The target was a minor capsid protein, or possibly one domain of it. The site was a helical surface with neighboring loops, against which an 86-residue minibinder placed its third and fourth helices.

Target sequence: MISDKKEKPRMLAAAEEVGKISRSMLVWANTFPEKPVDIIKYEFLTSDQGDETGMALSTIQGTYITKRFILGGYQAEYQFKLIYRIKPGRSNDKRLDADERLNHFGDWARKNLPDLGDEIRALRVEPTTQSSKFASYEDGYEDYQILMKLTYEVGV

Starting binder sequence: SELKKRIKKILPFLLKKMEKMNQKERVDLVEKVVEKMNKKQVKTFASKVVLELEEAVGDKKKRKKYHTILAVLFKKLQELIEKEKQ

Folding the sequences together gives this model.
């Protein structure tokens, strides 16, 4: 029998931690200076979107522990995405603007770490991909996204 | 602790008042309520509203009020951050 060498560290079962991080990241994302909307919403755009253009932060994968420290505490990762929904029609300029805006968010995030409270320290926030279109809809809307990763420490 | 207690009192008041208001009136009310808040207070209030929004699934009228409150709070937060850079 071959050992499961690819088995990841056990996922943290703390739904409360994921929730706290998601709320903090949403508040943080809404401080992005080039935000093209009044509010970056939480979750997918499908349930609450009433406008032609919208932006949302969505969790891709819950937190998982990447390192455990000898003295206690751990390092973990939180993966999320920022979605920008546009209705470009025939306009490639609108498509390019959406890509540019999302890539600017990635650049801004590298330089502007979130405040995650007293027990959680953000180490790094960075894109894992460049912006890309990921969905087209029959009513002419298109969704663009940038995938992001937060690396953080707990219990320091 | 006193900040969290104050927010717990303010939020139900805002929701009740906003029921009878149009969007412009709602924005004006919330702007007045948050006018003198500092950056920490705005962040705390925004986090509380986000939590309430997560619990209001399926209630479109309530969620719309929360989004209005959040829009004002995030605008205020951006202004306070810019003021600190000057």
């Amino acid at each position: 029998m071959i050992s499961d060498k690819k088995e990841k560290p056990r996922m943290l079962a703390a739904a409360e931690e994921v929730g706290k991080i998601s709320r903090s990241m949403l508040v943080w994302a809404n401080t992005f200076p080039e935000k093209p909307v009044d509010i970056i919403k939480y979750e997918f755009l499908t349930s609450d979107q009433g406008d032609e253009t919208g932006m949302a932060l969505s969790t891709i994968q819950g937190t998982y522990i990447t390192k455990r420290f000898i003295l206690g505490g751990y390092q973990a990762e939180y993966q999320f995405k920022l979605i920008y929904r546009i209705k470009p029609g025939r306009s490639n300029d609108k498509r390019l603007d959406a890509d540019e805006r999302l890539n600017h968010f990635g650049d801004w995030a590298r330089k502007n770490l979130p405040d995650l409270g007293d027990e959680i320290r953000a180490l790094r926030v960075e894109p894992t991909t460049q912006s890309s279109k990921f969905a087209s809809y029959e009513d002419g809307y298109e969704d663009y996204q940038i995938l992001m990763k937060l690396t953080y420490e707990v219990g320091v | 602790s006193e900040l969290k207690k104050r927010i717990k009192k303010i939020l139900p008041f805002l929701l009740k008042k906003m029921e009878k208001m149009n969007q412009k009136e709602r924005v004006d009310l919330v702007e007045k309520v948050v006018e003198k808040m500092n950056k920490k207070q705005v962040k705390t209030f925004a986090s509380k509203v986000v939590l309430e929004l997560e619990e209001a699934v399926g209630d479109k009228k309530k969620r719309k009020k929360y989004h209005t409150i959040l829009a004002v709070l995030f605008k205020k937060l951006q202004e306070l951050i810019e003021k600190e850079k000057q």

All structures and outcomes were computed by prediction, and none was measured in an assay. Each variant was built on, and compared with, the best design up to that point, termed the reference. Changes always refer to binder residues.

The first variant combined L51D in helix 3 with F74Y in helix 4. L51 had rested against target R23, and F74 against target V27, N30 and I39. The pair yielded a binder predicted to be about equivalent to the reference, and it was not retained. Y74 kept all three contacts and D51 added a salt bridge to R23, while binder E54 stopped packing against that arginine. Gains and losses may have canceled.

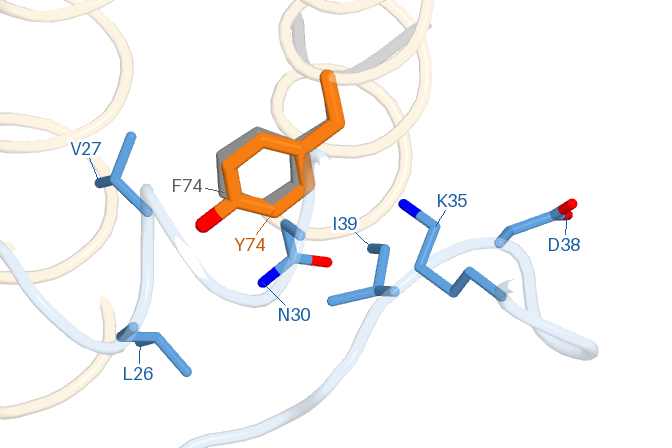
F74Y near target L26, V27, N30, K35, D38 and I39, with the old side chain in gray, the new one in orange and target residues in blue. The close-ups each come from a single predicted structure, whose polar contacts are dashed; the text follows the consensus of the predictions, so the two can differ.

A71K replaced a helix 4 alanine that touched target I39. The variant showed a gain in predicted affinity and became the reference. K71 kept that contact and reached target D38, packing against it and forming a salt bridge, while binder A46 gained contact with target V27. A long, positive side chain probably suited this acidic loop position.

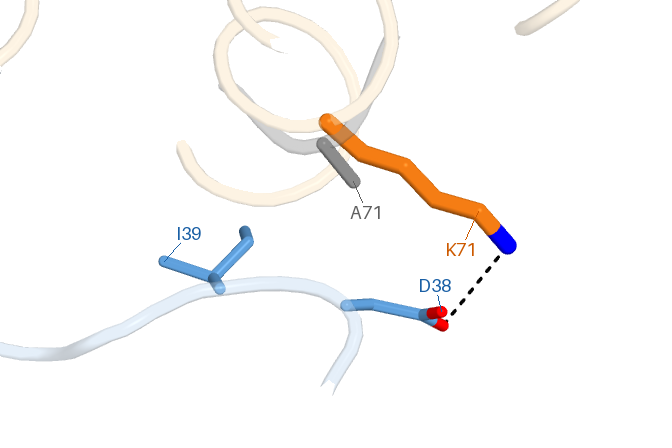
A71K with target D38 and I39.

L77I altered a helix 4 leucine that lay against target T31. Predicted binding declined, and the change was dropped. I77 only grazed target V27 and T31. Binder Q78 lost its contacts with target T31 and F32, and binder K43 lost a salt bridge to target D115. Branching closer to the backbone may have disturbed the fit of the helix.

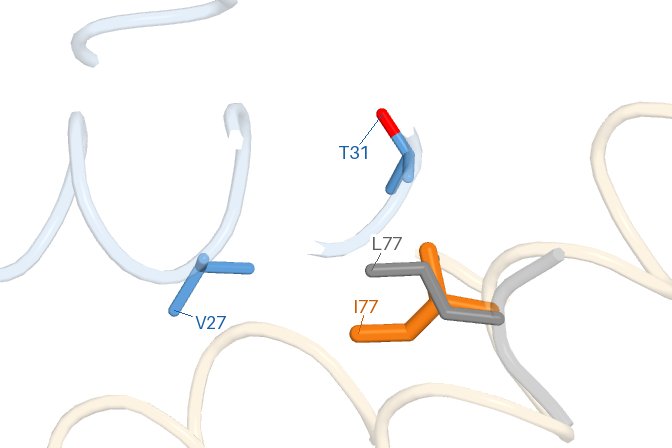
L77I with target V27 and T31.

Q41E introduced a negative charge at a helix 3 position with no stable target contact. The variant was expected to bind much as before, and the reference stood. E41 also made no stable contact, consistent with a position outside the interface.

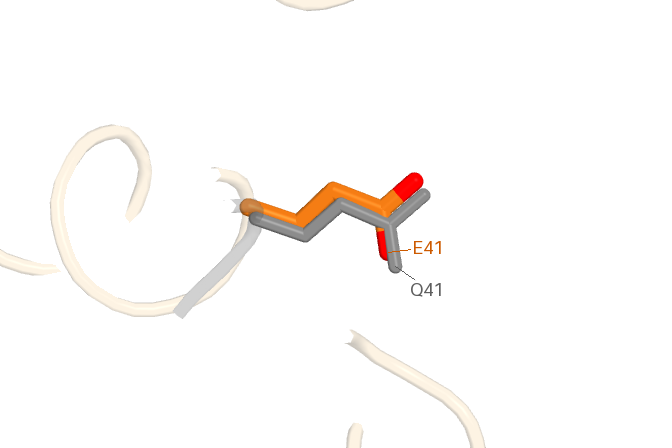
Q41E, with no target residue near enough to be drawn.

F74A removed the aromatic ring that lay against target V27, N30 and I39. This sharply reduced predicted affinity and was rejected. No reliable binding pose was obtained. Alanine was probably too small to span the surface between the target's helix and its loop.

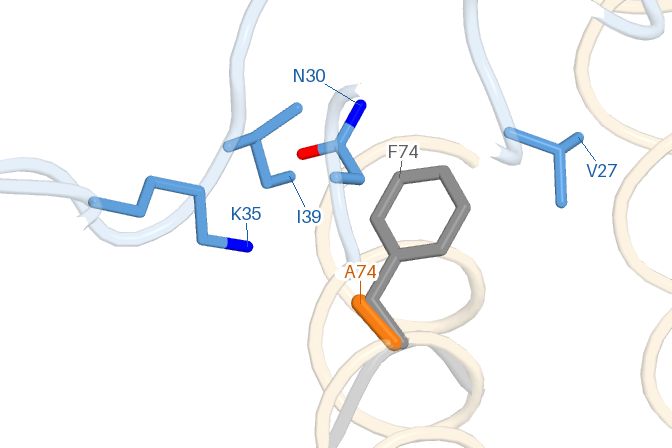
F74A overlaid on the reference pose, with target V27, N30, K35 and I39.

Q78K replaced a helix 4 glutamine that contacted target T31 and hydrogen-bonded to the backbone of target N30 and F32. It yielded a binder predicted to be looser and was not kept. K78 lay against target P33 instead. The lysine may have fitted poorly here, placing a charge beside a nonpolar ring without preserving the earlier contacts.

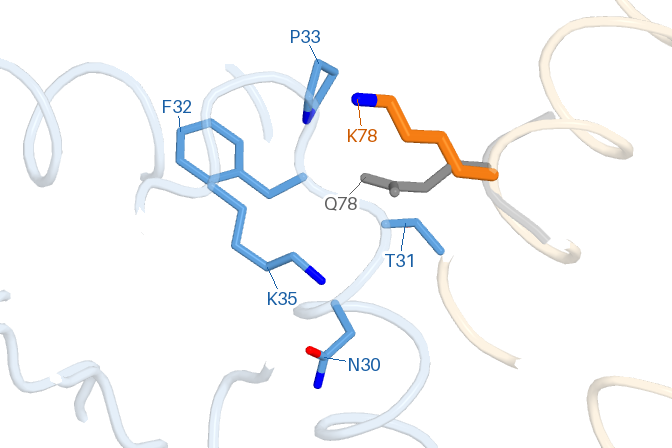
Q78K with target N30, T31, F32, P33 and K35.

H67V and I81T were introduced together in helix 4, where H67 touched target I39 and I81 touched target T31. The variant showed a loss of predicted affinity and was discarded. V67 still met I39, but T81 had no stable contact. Binder Q78 lost its interactions with target T31 and F32, and binder V50 separated from target R23. New contacts from binder K43 to the target D115 backbone and from binder L70 to I39 apparently did not compensate. Reduced packing around T31 was a plausible cause, although neither change was tested alone.

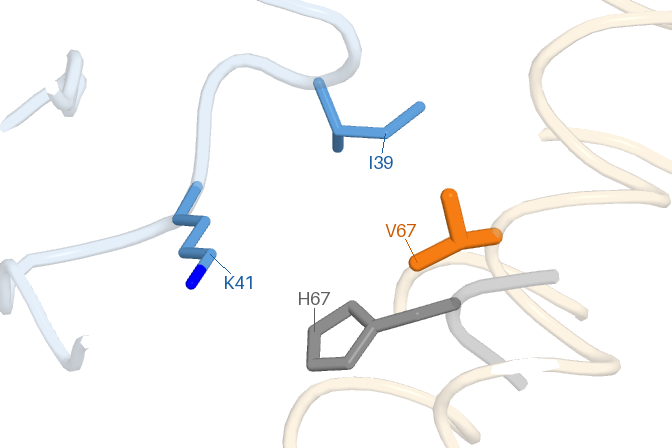
H67V with target I39 and K41.

K43R exchanged a helix 3 lysine that formed a salt bridge with target D115. Predicted binding improved, and the variant became the reference. R43 preserved the bridge and also packed against D115, although binder Q78 lost its hydrogen bond to the target F32 backbone. The broad, flat guanidinium group probably engaged the aspartate more fully.

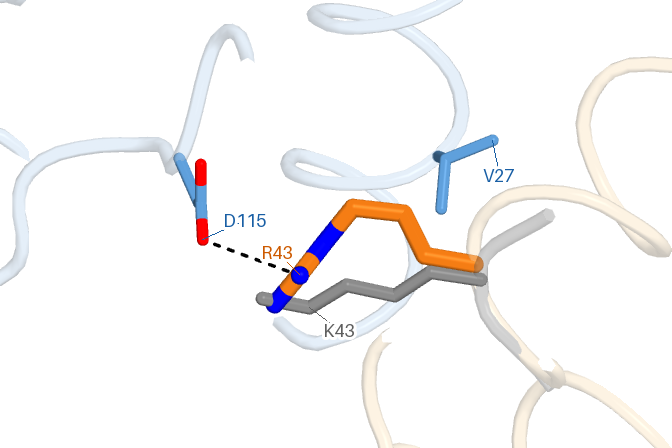
K43R with target V27 and D115.

F74N placed a small polar amide where the phenylalanine met target V27, N30 and I39. The variant was expected to bind far worse and was rejected. The binder could not be positioned with confidence. Together with the alanine and tyrosine variants, this suggested that the largely nonpolar patch needed a bulky side chain such as an aromatic ring.

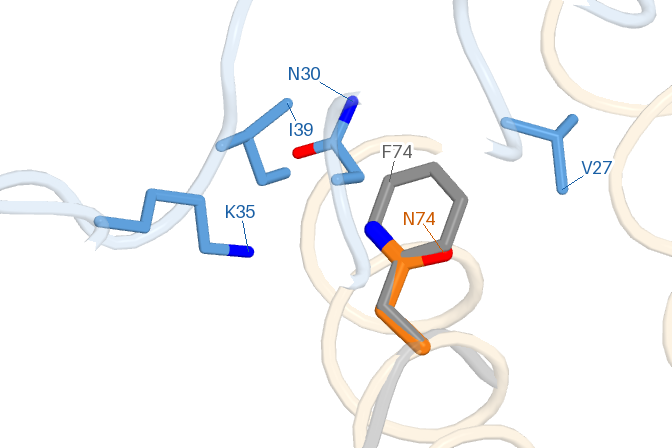
F74N overlaid on the reference pose, with target V27, N30, K35 and I39.

Q41E was tested again, now alongside R43, with the glutamine still lacking a stable target contact. It did not appreciably alter predicted affinity and was not adopted. E41 remained unengaged, and a hydrogen bond gained between binder Q78 and the target T31 backbone brought no evident benefit.

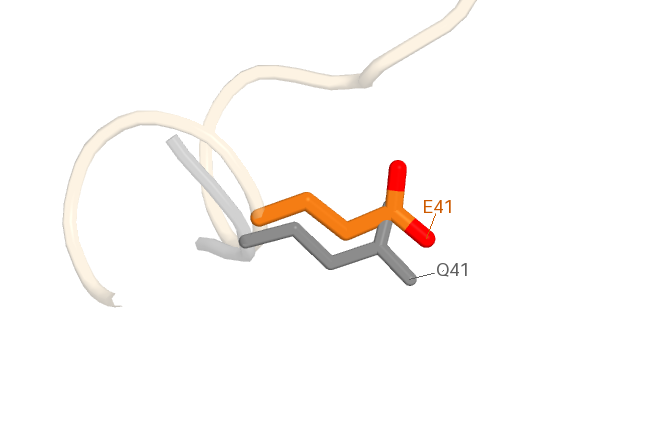
Q41E in the R43 background, with no target residue within drawing range.

S47L in helix 3 was paired with Q78G in helix 4. S47 had only brushed target R23 and V27, and Q78 now made marginal contact with target T31 and P33. The pair yielded a binder predicted to be much tighter, and both changes entered the reference. L47 packed against R23 and V27, whereas G78 barely reached T31. Binder R43 gained a hydrogen bond to the target D115 backbone, and binder E54 packed against R23 in place of target Y42. Leucine plausibly filled space beside the valine and the arginine's aliphatic stem, but its contribution could not be separated from that of glycine.

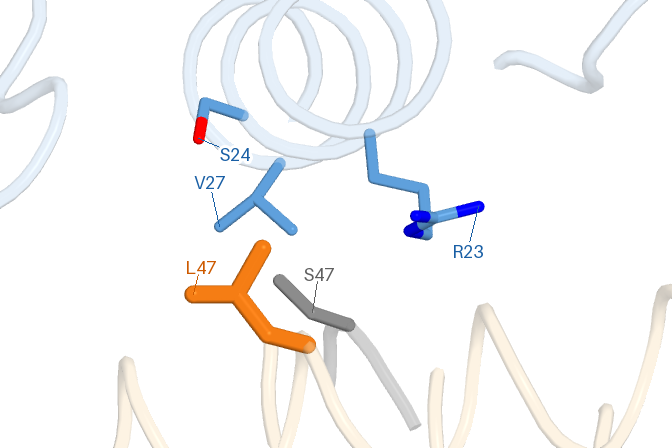
S47L with target R23, S24 and V27.

L70Y enlarged a helix 4 residue that made only slight contact with target I39. The variant showed a large loss of predicted affinity and was dropped. It had no dependable pose. The rigid tyrosine ring may have been too large for the available space.

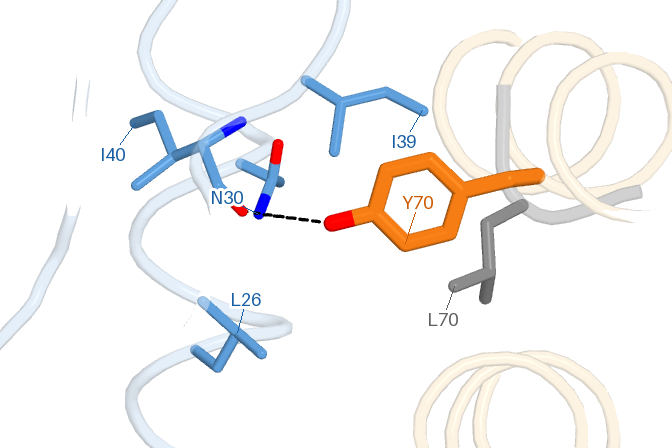
L70Y with target L26, N30, I39 and I40.

A46K and L47R changed adjacent helix 3 residues, both of which lay against target V27, with L47 also touching target R23. Predicted binding declined steeply, and neither change was kept. No confident placement emerged. Two long, positive side chains probably suited neither the nonpolar valine nor the like-charged arginine, although their separate effects were unknown.

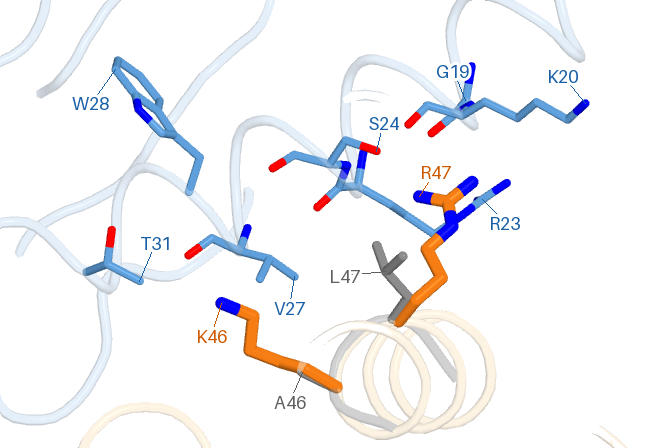
A46K and L47R overlaid on the reference pose, with target G19, K20, R23, S24, V27, W28 and T31.

K71R replaced the helix 4 lysine that packed and formed a salt bridge with target D38. The variant was expected to bind about equally well, so lysine was retained. R71 preserved both interactions and also touched target I39. Either long, positive side chain appeared sufficient here.

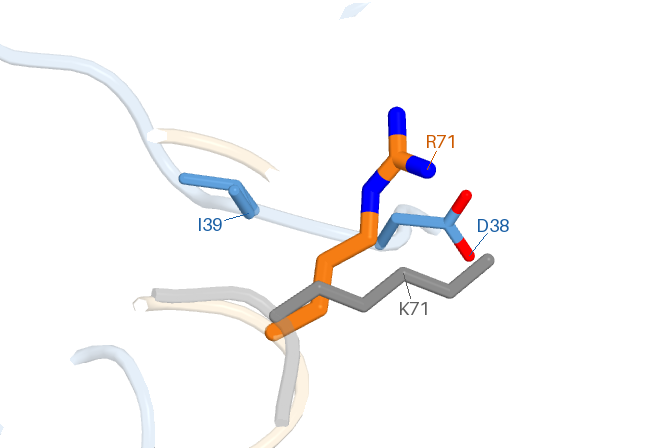
K71R with target D38 and I39.

K85F replaced a lysine near the end of helix 4 that hydrogen-bonded to target N112. It greatly reduced predicted affinity and was rejected. The complex could not be modeled reliably. Phenylalanine cannot donate that hydrogen bond, but the loss of this single contact did not readily explain so large an effect.

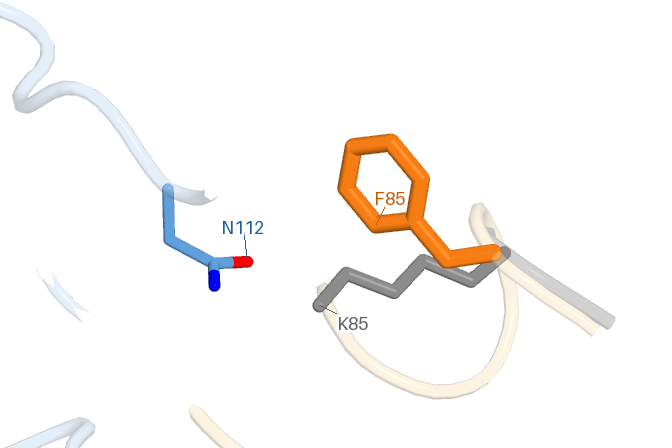
K85F overlaid on the reference pose, with target N112.

L47Q was combined with K60F. L47 had packed against target R23 and V27, while K60 in helix 4 had no stable target contact. The pair yielded a binder predicted to be much looser and was discarded. Q47 exchanged that packing for a hydrogen bond to target S24, and binder R43 lost its bond to the target D115 backbone. F60 remained unengaged. The result fitted a preference for nonpolar packing at position 47, though an effect of K60F could not be excluded.

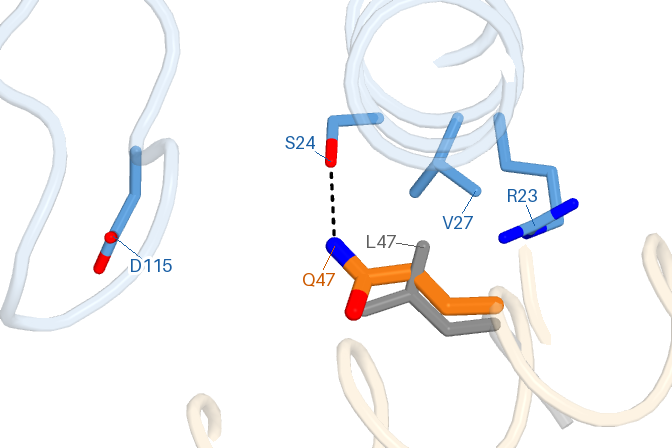
L47Q with target R23, S24, V27 and D115.

V50L lengthened a helix 3 residue that sat against target R23 and L26. The variant showed a large loss of predicted affinity and was not retained. L50 kept only the L26 contact. Binder A46 lost its packing with target V27, and binder E54 its packing with R23, although binder R43 gained a hydrogen bond to target S24. The extra bulk probably displaced helix 3 from a close fit.

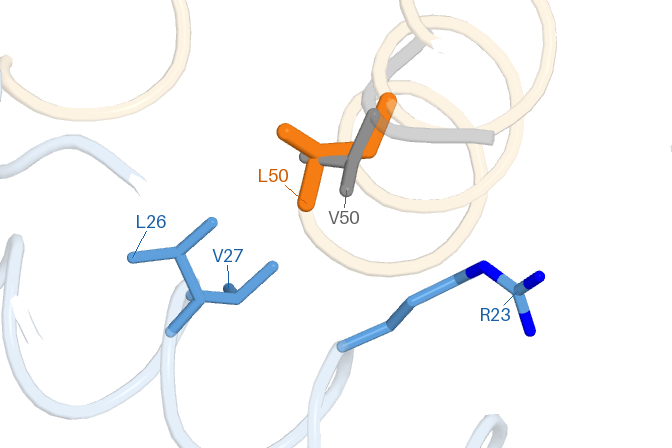
V50L with target R23, L26 and V27.

The best design overall carried K43R, S47L, A71K and Q78G. It was predicted to bind far better than the starting design, with a confidently modeled interface.

Final binder sequence: SELKKRIKKILPFLLKKMEKMNQKERVDLVEKVVEKMNKKQVRTFALKVVLELEEAVGDKKKRKKYHTILKVLFKKLGELIEKEKQ

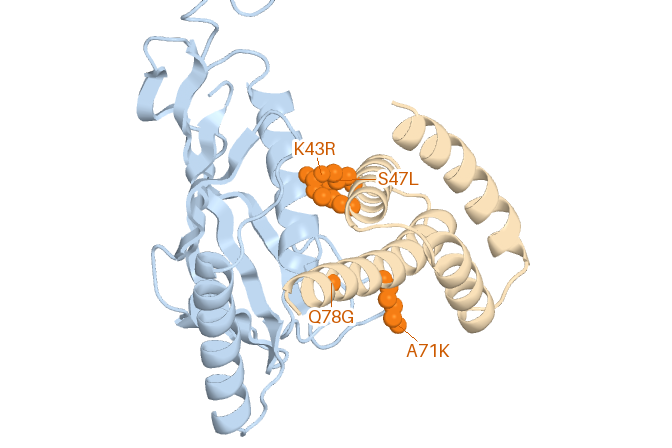
The final complex, with the target in pale blue, the binder in pale orange and side chains that differ from the start as orange spheres.

Overall, the predictions favored a closely fitted nonpolar center with charged and polar partners around it. On binder helix 3, they favored small A46, leucine at 47 and compact V50 against target R23, L26 and V27, with L51 and E54 also engaging R23. On helix 4, they favored an aromatic ring at 74 against target V27, N30 and I39, with H67 beside I39 and with L77 and I81 covering target T31. In the target's loops, D115 was best matched by arginine at binder position 43, D38 by lysine or arginine at 71, and N112 by the hydrogen-bonding K85. Position 41 was indifferent to glutamate, and glutamine at 78 was dispensable.

The predictions disfavored small side chains at 74, added bulk at 50 or 70, isoleucine at 77, lysine at 78 and phenylalanine at 85. Paired changes also argued, less conclusively, against polar or positive residues at 47, lysine at 46 and threonine at 81.